Editing a minibinder against CutA

The target is the bacterial divalent-cation tolerance protein CutA.

Target sequence: MNKNHHLAVYCTCPDENTAEGMAQTLVEEGLSACINIVPTVKSVYRWQGKTEAAAESLMIIKIAISNYEKIEQRIVELHPYELPEVIGVPIIAGLEPYLAWLTQPEKES

Starting binder sequence: RSFLELVLERFKNSEILSVRPGVVTDRDGEEQRVWLVRVRLLNDSGEPVFDKEQVMVVYLEDGKLRLIQRPQHYTIRELQ

Folding the sequences together gives this model.
């Protein structure tokens, strides 16, 4: 079974404008076929010995797993944080034509 | 490696608009000297992706260029 060749990559951004620019760039460069943007999430985290919170934006980046290292590198290049949140979650099941489209989005042209 | 070389390498896939000295102040009042690097995020055609520039807040640590983690937690002041 080759159904585990896709990831949902989660990446937070400081604001929606940053998320929109990064998502457009990643899609235009062919690194992901589709990125969802959650405009506002509340992040809670450890910061300098304390628990802090901030509003951020969240990208949910759907990729073929073969693109992971390239997309991670591109995110690091563009991201305003020293240590951006970039984590991959395996897509263990999905609508087969949709998953195929994630791998080859240009085939419909 | 010079500061300029590090900036050019780190932001090689963006248009660098300016590099200016600054200070960030955290919520505890602690200050840190930084540089404010104004960039325009570019797609692979070399065109701006969105209509506003981005300000990257950077500093040097042990000869390496670092970005401030979550710069929205700081008060940022441009020097000069």
């Amino acid at each position: 079974m080759n159904k585990n060749h896709h990831l949902a990559v989660y990446c937070t951004c400081p604001d929606e404008n940053t998320a929109e620019g990064m998502a457009q760039t990643l899609v235009e460069e062919g690194l992901s076929a589709c990125i969802n943007i959650v405009p506002t999430v509340k992040s809670v985290y450890r910061w300098q010995g304390k628990t802090e919170a901030a509003a951020e934006s969240l990208m949910i980046i759907k990729i073929a797993i073969s693109n992971y290292e390239k997309i991670e590198q591109r995110i690091v290049e563009l991201h305003p944080y020293e240590l951006p949140e970039v984590i991959g979650v395996p897509i263990i099941a999905g609508l087969e034509p949709y998953l195929a489209w994630l791998t080859q989005p240009e085939k419909e042209s | 490696r010079s500061f300029l070389e590090l900036v050019l390498e780190r932001f090689k896939n963006s248009e660098i608009l300016s590099v200016r000295p600054g200070v960030v102040t955290d919520r505890d009042g602690e200050e840190q000297r930084v540089w404010l690097v104004r960039v325009r995020l570019l797609n692979d055609s070399g065109e701006p992706v969105f209509d506003k520039e981005q300000v990257m807040v950077v500093y040097l640590e042990d000869g390496k260029l670092r970005l401030i983690q979550r710069p929205q937690h700081y008060t940022i002041r441009e020097l000069q």

All structures and binding outcomes described here come from computation, and none has been measured.

Trial 1. The edit D44E lengthens an acidic loop residue of the binder that rests against the target's E29. Predicted binding is essentially unchanged, and the starting design remains the incumbent. The glutamate lies against E29 too, suggesting that this spot tolerates an extra methylene when the charge stays the same.

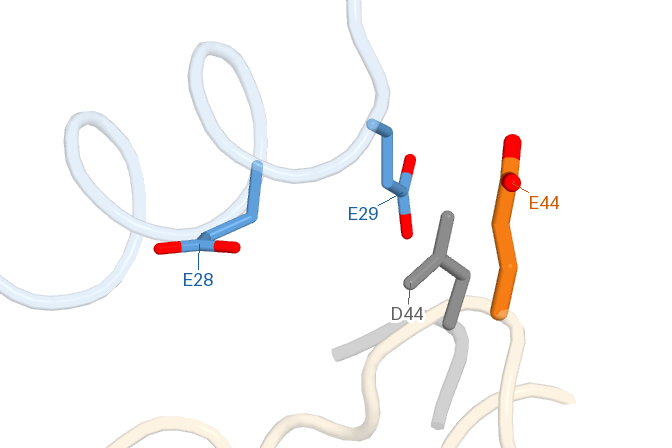
D44E beside the target's E28 and E29, with the old side chain in gray, the new one in orange and target residues in blue. Throughout, dashed lines are the polar contacts of just the one model drawn; some don't hold up in repeat predictions, and the text doesn't count them.

Trial 2. R10, in the binder's first helix, hydrogen bonds to the backbone of the target's V76 and E77; R10M puts methionine in its place. The modelled interaction gets much weaker, and the edit is dropped. The variant cannot be placed reliably on the target, so its contacts are unknown. Arginine probably anchors the binder by donating hydrogen bonds to carbonyls near the end of a target helix, which methionine cannot do.

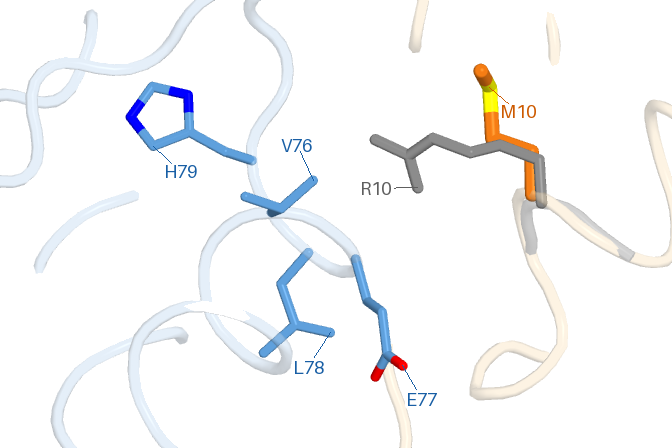
R10M, with the variant overlaid on the earlier design's pose, near the target's V76, E77, L78 and H79.

Trial 3. L41F puts an aromatic ring in a binder loop where leucine touches the target's L78. This is expected to enhance affinity greatly, and the variant becomes the incumbent. F41 still meets L78, and the binder's V49 now reaches that residue as well. The larger ring likely fills out a hydrophobic cluster around L78 and buries more nonpolar surface.

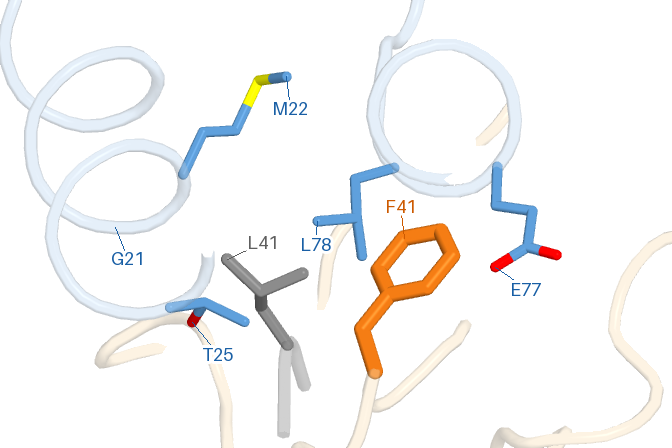
L41F among the target's G21, M22, T25, E77 and L78.

Trial 4. The binder's loop residue F50 lies across T18, G21 and M22 on a target helix, and F50I exchanges it for isoleucine. The variant underperforms in silico and is set aside. I50 touches the target's G21 and Q24 but leaves T18 and M22, and several other contacts lapse, including that of binder V49 with G21. Glycine leaves an open patch on a helix, which a flat ring may cover better than a branched side chain.

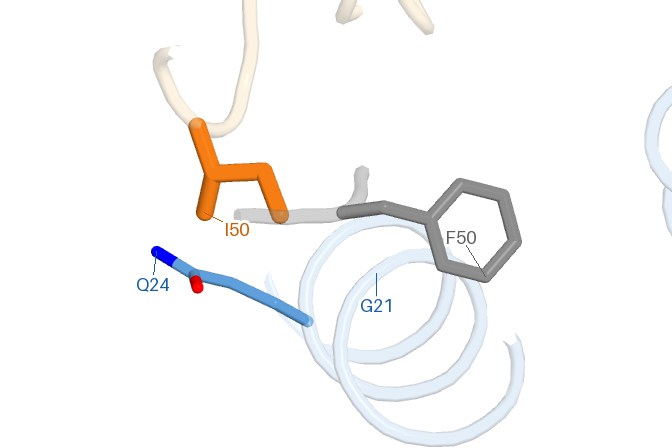
F50I, with the old binder overlaid on the new pose, beside the target's G21 and Q24.

Trial 5. Q69F replaces a binder loop glutamine that sits against the target's W47 and L83 and hydrogen bonds to the backbone of E82 and L83. Predicted binding is reduced, so Q69 stays. The ring keeps the packing and has a main-chain bond to E82, but the bond to L83 disappears and binder R70 leaves W47. Despite its hydrophobic neighbours, this position seems to need an amide that can pair with exposed backbone.

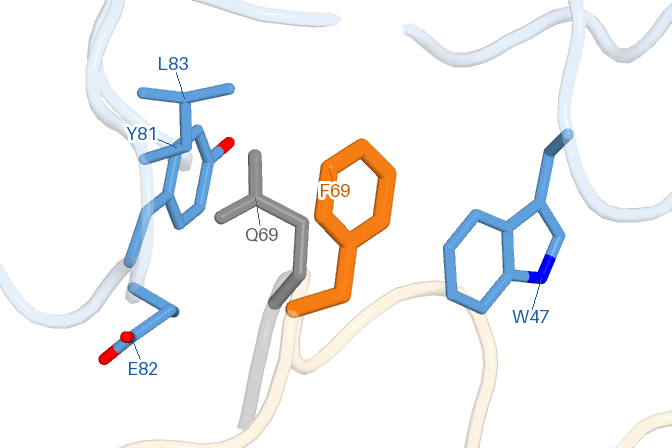
Q69F with the target's W47, Y81, E82 and L83.

Trial 6. In the binder's fourth strand, L67 nestles against the target's P80, Y81 and E82 and makes a backbone hydrogen bond to E82. With the edit L67H, the modelled interaction gets weaker, and the incumbent stands. Histidine bonds to the backbone of Y81 and still touches Y81 and E82, but gives up P80 and the bond to E82. The new polar contact is apparently a poor trade for leucine's nonpolar fit.

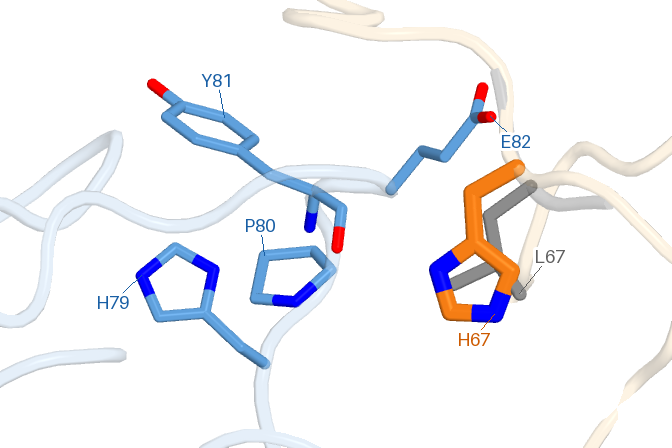
L67H alongside the target's H79, P80, Y81 and E82.

Trial 7. M56R introduces a positive charge in the binder's third strand, where methionine leans on the target's P80. The variant outperforms the incumbent in silico and takes its place. Arginine keeps the P80 contact and adds a hydrogen bond to the backbone of the target's L78, while binder Q69 settles against Y81. Its likely advantage is a long stem that packs like methionine, ending in a group that can bond to a carbonyl.

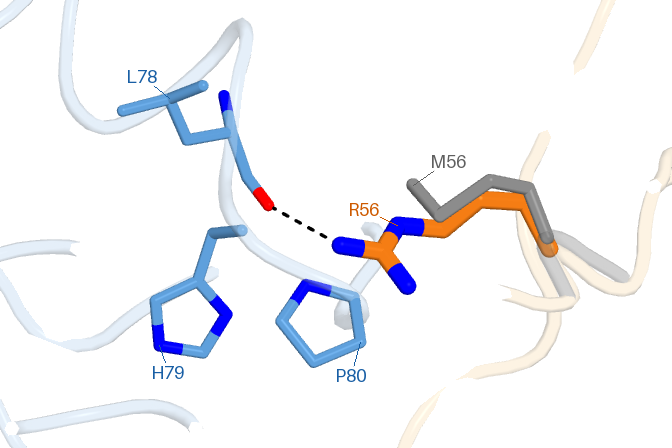
M56R next to the target's L78, H79 and P80.

Trial 8. R66, on the binder's fourth strand, lies against the target's E82 and forms a salt bridge with it; R66E reverses its charge. The edit is expected to reduce affinity and is not kept. E66 stays against E82, bringing negative charges together, and binder Q69 loses touch with Y81. Turning attraction into repulsion is the simplest explanation.

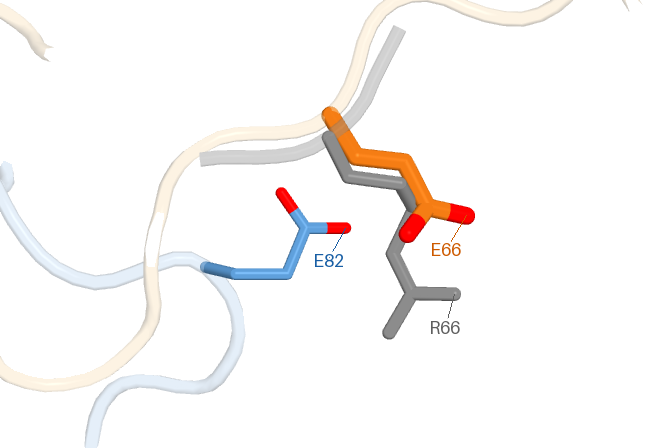
R66E and the target's E82.

Trial 9. F50G removes the binder side chain that covers the target's T18, G21 and M22. Predicted binding is reduced, and F50 is retained. Glycine makes no lasting contact with the target. Elsewhere, the target's E77 gains a hydrogen bond from binder N13 but loses the one from R10, and binder D44 loses its backbone bond to E29. As with isoleucine, the likely cost is leaving part of the helix uncovered, perhaps compounded here by a floppier loop.

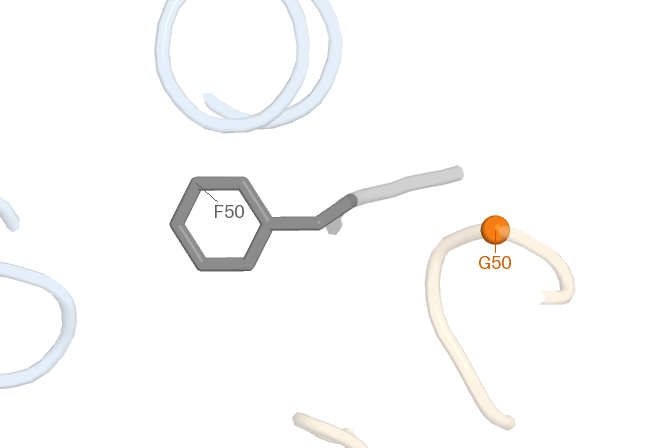
F50G, with the old binder overlaid on the new pose and no target residue near enough to be drawn.

Trial 10. L67A trims the binder leucine that contacts the target's P80, Y81 and E82 down to a methyl group. The variant underperforms in silico and is discarded. Alanine still touches E82 and keeps the backbone bond to it, but reaches neither P80 nor Y81, and binder R10 loses its bond to V76. Both replacements at position 67 forfeit P80, which suggests that leucine's side chain matters beyond the main-chain pairing.

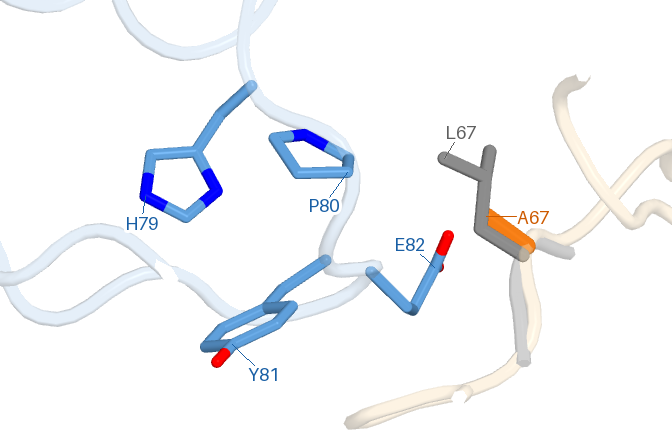
L67A near the target's H79, P80, Y81 and E82.

Trial 11. The binder's loop residue H73 hydrogen bonds to the target's Y45 and rests on Y45 and W47. After the edit H73L, the modelled interaction gets stronger, making this variant the incumbent. Leucine trades those contacts for one with the target's A54; binder Q72 comes against P14, and binder Y74 leaves W47. A nonpolar side chain may suit the small, hydrophobic A54, though with so much given up, the contacts do not fully explain the gain.

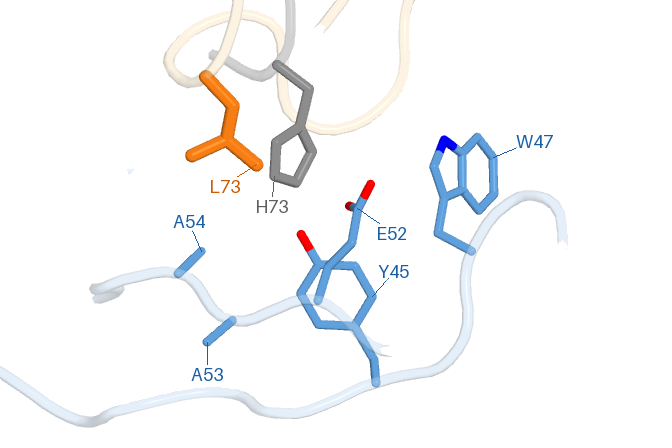
H73L with the target's Y45, W47, E52, A53 and A54.

Trial 12. F41L restores the original leucine where the binder's phenylalanine presses on the target's L78, now with R56 and L73 present. Predicted binding is reduced, and F41 is carried on. Leucine still touches L78, and no other contact changes. The agreement with trial 3 suggests that what counts is how fully the side chain fills the space beside that residue.

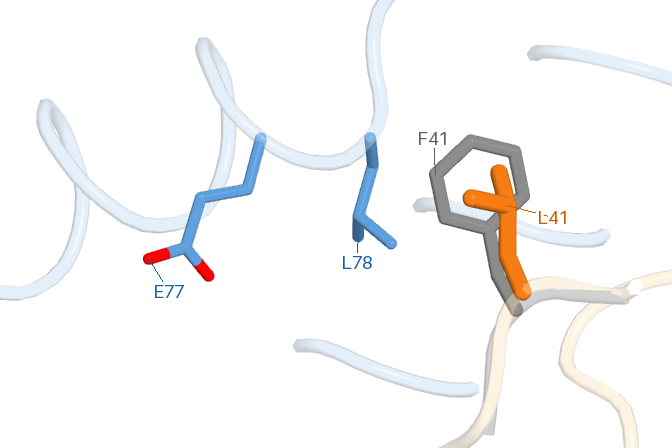
F41L beside the target's E77 and L78.

Trial 13. R70F swaps out a binder loop arginine that lies against the target's Y45, E56 and Y81 and forms a salt bridge with E56. This is expected to reduce affinity, so the incumbent holds. Phenylalanine sits among the target's Y45, W47 and Y81 but has no contact with E56, and farther off, binder D44 and V49 lose E29 and L78, respectively. Arginine probably fits better because it can both lie against aromatic rings and pair with the acid.

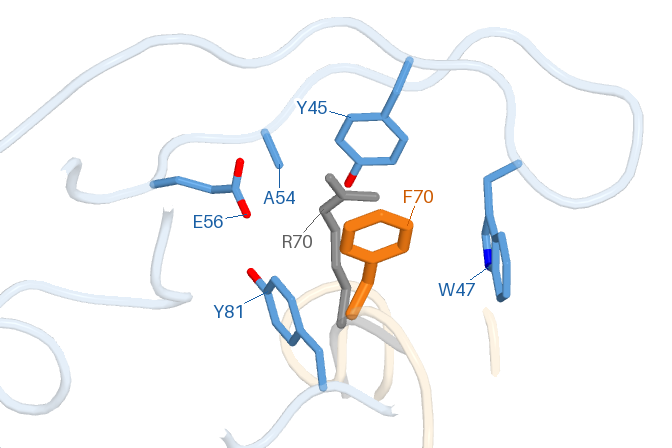
R70F among the target's Y45, W47, A54, E56 and Y81.

Trial 14. The binder's R56 touches the target's P80 and hydrogen bonds to the backbone of L78; R56I makes it shorter and nonpolar. The modelled interaction gets weaker, and arginine stays. Isoleucine keeps the P80 contact without the hydrogen bond, much as the original methionine did. Packing alone appears to capture only part of what this site offers.

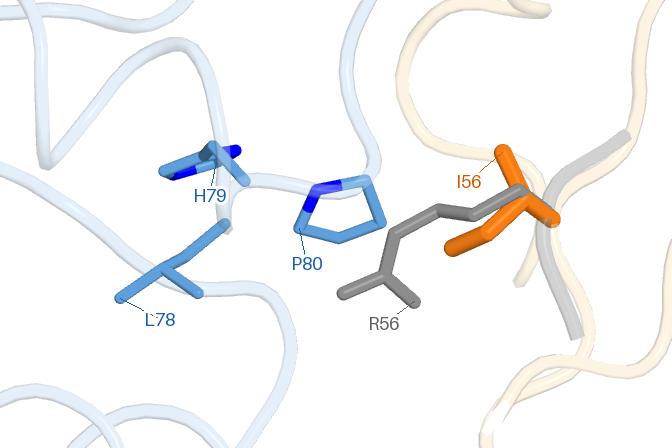
R56I by the target's L78, H79 and P80.

Trial 15. R27E reverses the charge of a binder loop residue that forms a salt bridge with the target's E52. Predicted binding is about the same, and the incumbent is kept. E27 has no persistent target contact, while binder F50 gains L78 and binder D44 parts from E29. Unlike the glutamate at position 66, this one may be free to avoid the target's acid, and the lost bridge seems to have contributed little.

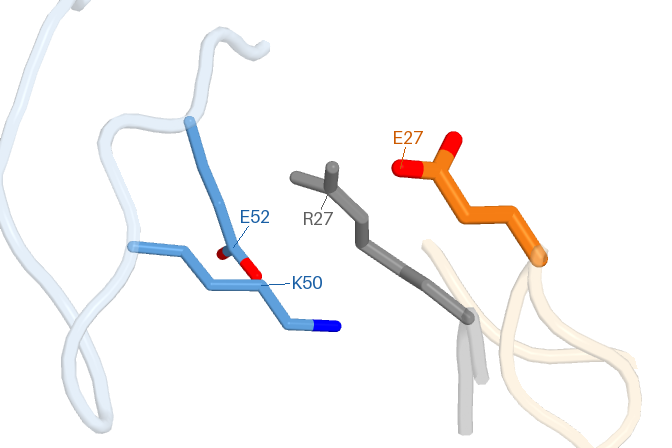
R27E with the target's K50 and E52.

Trial 16. R56K keeps the positive charge at the binder position that bonds to the backbone of the target's L78 and leans on P80. The variant underperforms in silico by a wide margin and is rejected. Lysine retains the hydrogen bond but loses P80, and binder D44 and V49 lose E29 and L78, respectively. Of the residues tried here, only arginine both bonds and packs, which likely explains its lead. Lysine may fare so poorly because it alone gives up the proline.

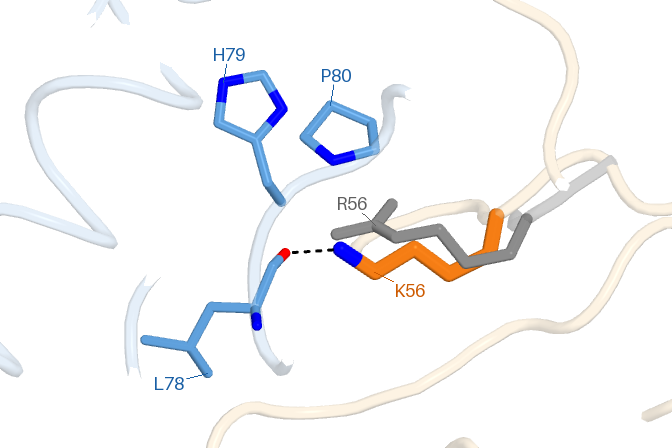
R56K near the target's L78, H79 and P80.

Trial 17. The binder's loop residue D28 forms a salt bridge with the target's K50, and D28Q neutralizes it. Predicted binding is effectively unchanged, leaving the incumbent in place. Glutamine only grazes the target's K50 and E52. As with neighbouring position 27, the bridge is probably exposed to water, where pairing charges brings little net benefit.

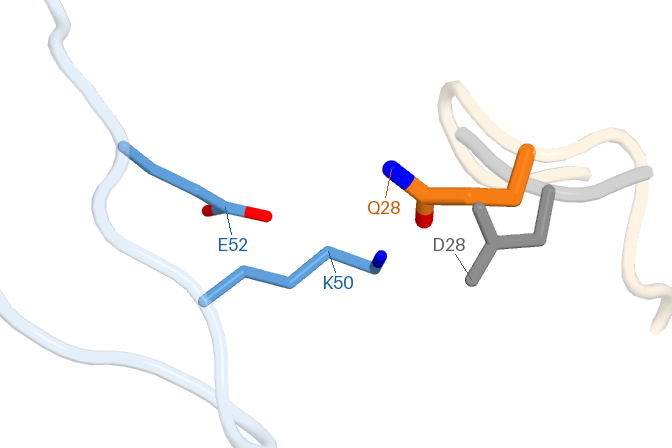
D28Q beside the target's K50 and E52.

The best design overall is the incumbent from trial 11, which carries L41F, M56R and H73L. It is predicted to bind far more strongly than the starting design, and its interface is modelled with confidence.

Final binder sequence: RSFLELVLERFKNSEILSVRPGVVTDRDGEEQRVWLVRVRFLNDSGEPVFDKEQVRVVYLEDGKLRLIQRPQLYTIRELQ

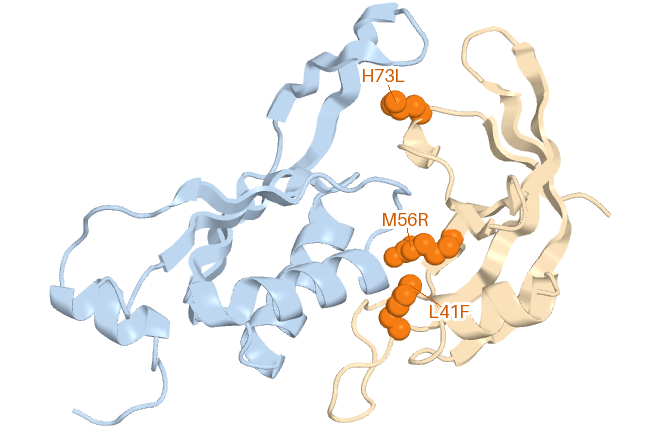
The whole final complex, with the target in pale blue, the binder in pale orange and the side chains that differ from the start as orange spheres.

The predictions favor a binder that combines nonpolar packing with hydrogen bonds to the target's backbone from V76 to L83. That calls for arginine at binder position 10 to meet V76 and E77, arginine at 56 to bond to L78 while resting on P80, leucine at 67 against P80 and Y81, and glutamine at 69 to pair with E82 and L83. On the target's helices, they favor phenylalanine at binder positions 41 and 50, covering L78 and the patch around G21, respectively. Leucine is preferred to histidine at binder position 73, beside the target's A54.

Among the salt bridges, those from binder R66 to the target's E82 and from binder R70 to its E56 appear worth keeping. Binder positions 27 and 28 each tolerate losing theirs, and position 44 accepts either acid. The predictions argue against shrinking the hydrophobic residues at 41, 50 and 67, placing an acid against the target's E82, replacing the polar side chains at 10, 56, 69 and 70 with nonpolar ones, and treating lysine as a stand-in for arginine at 56.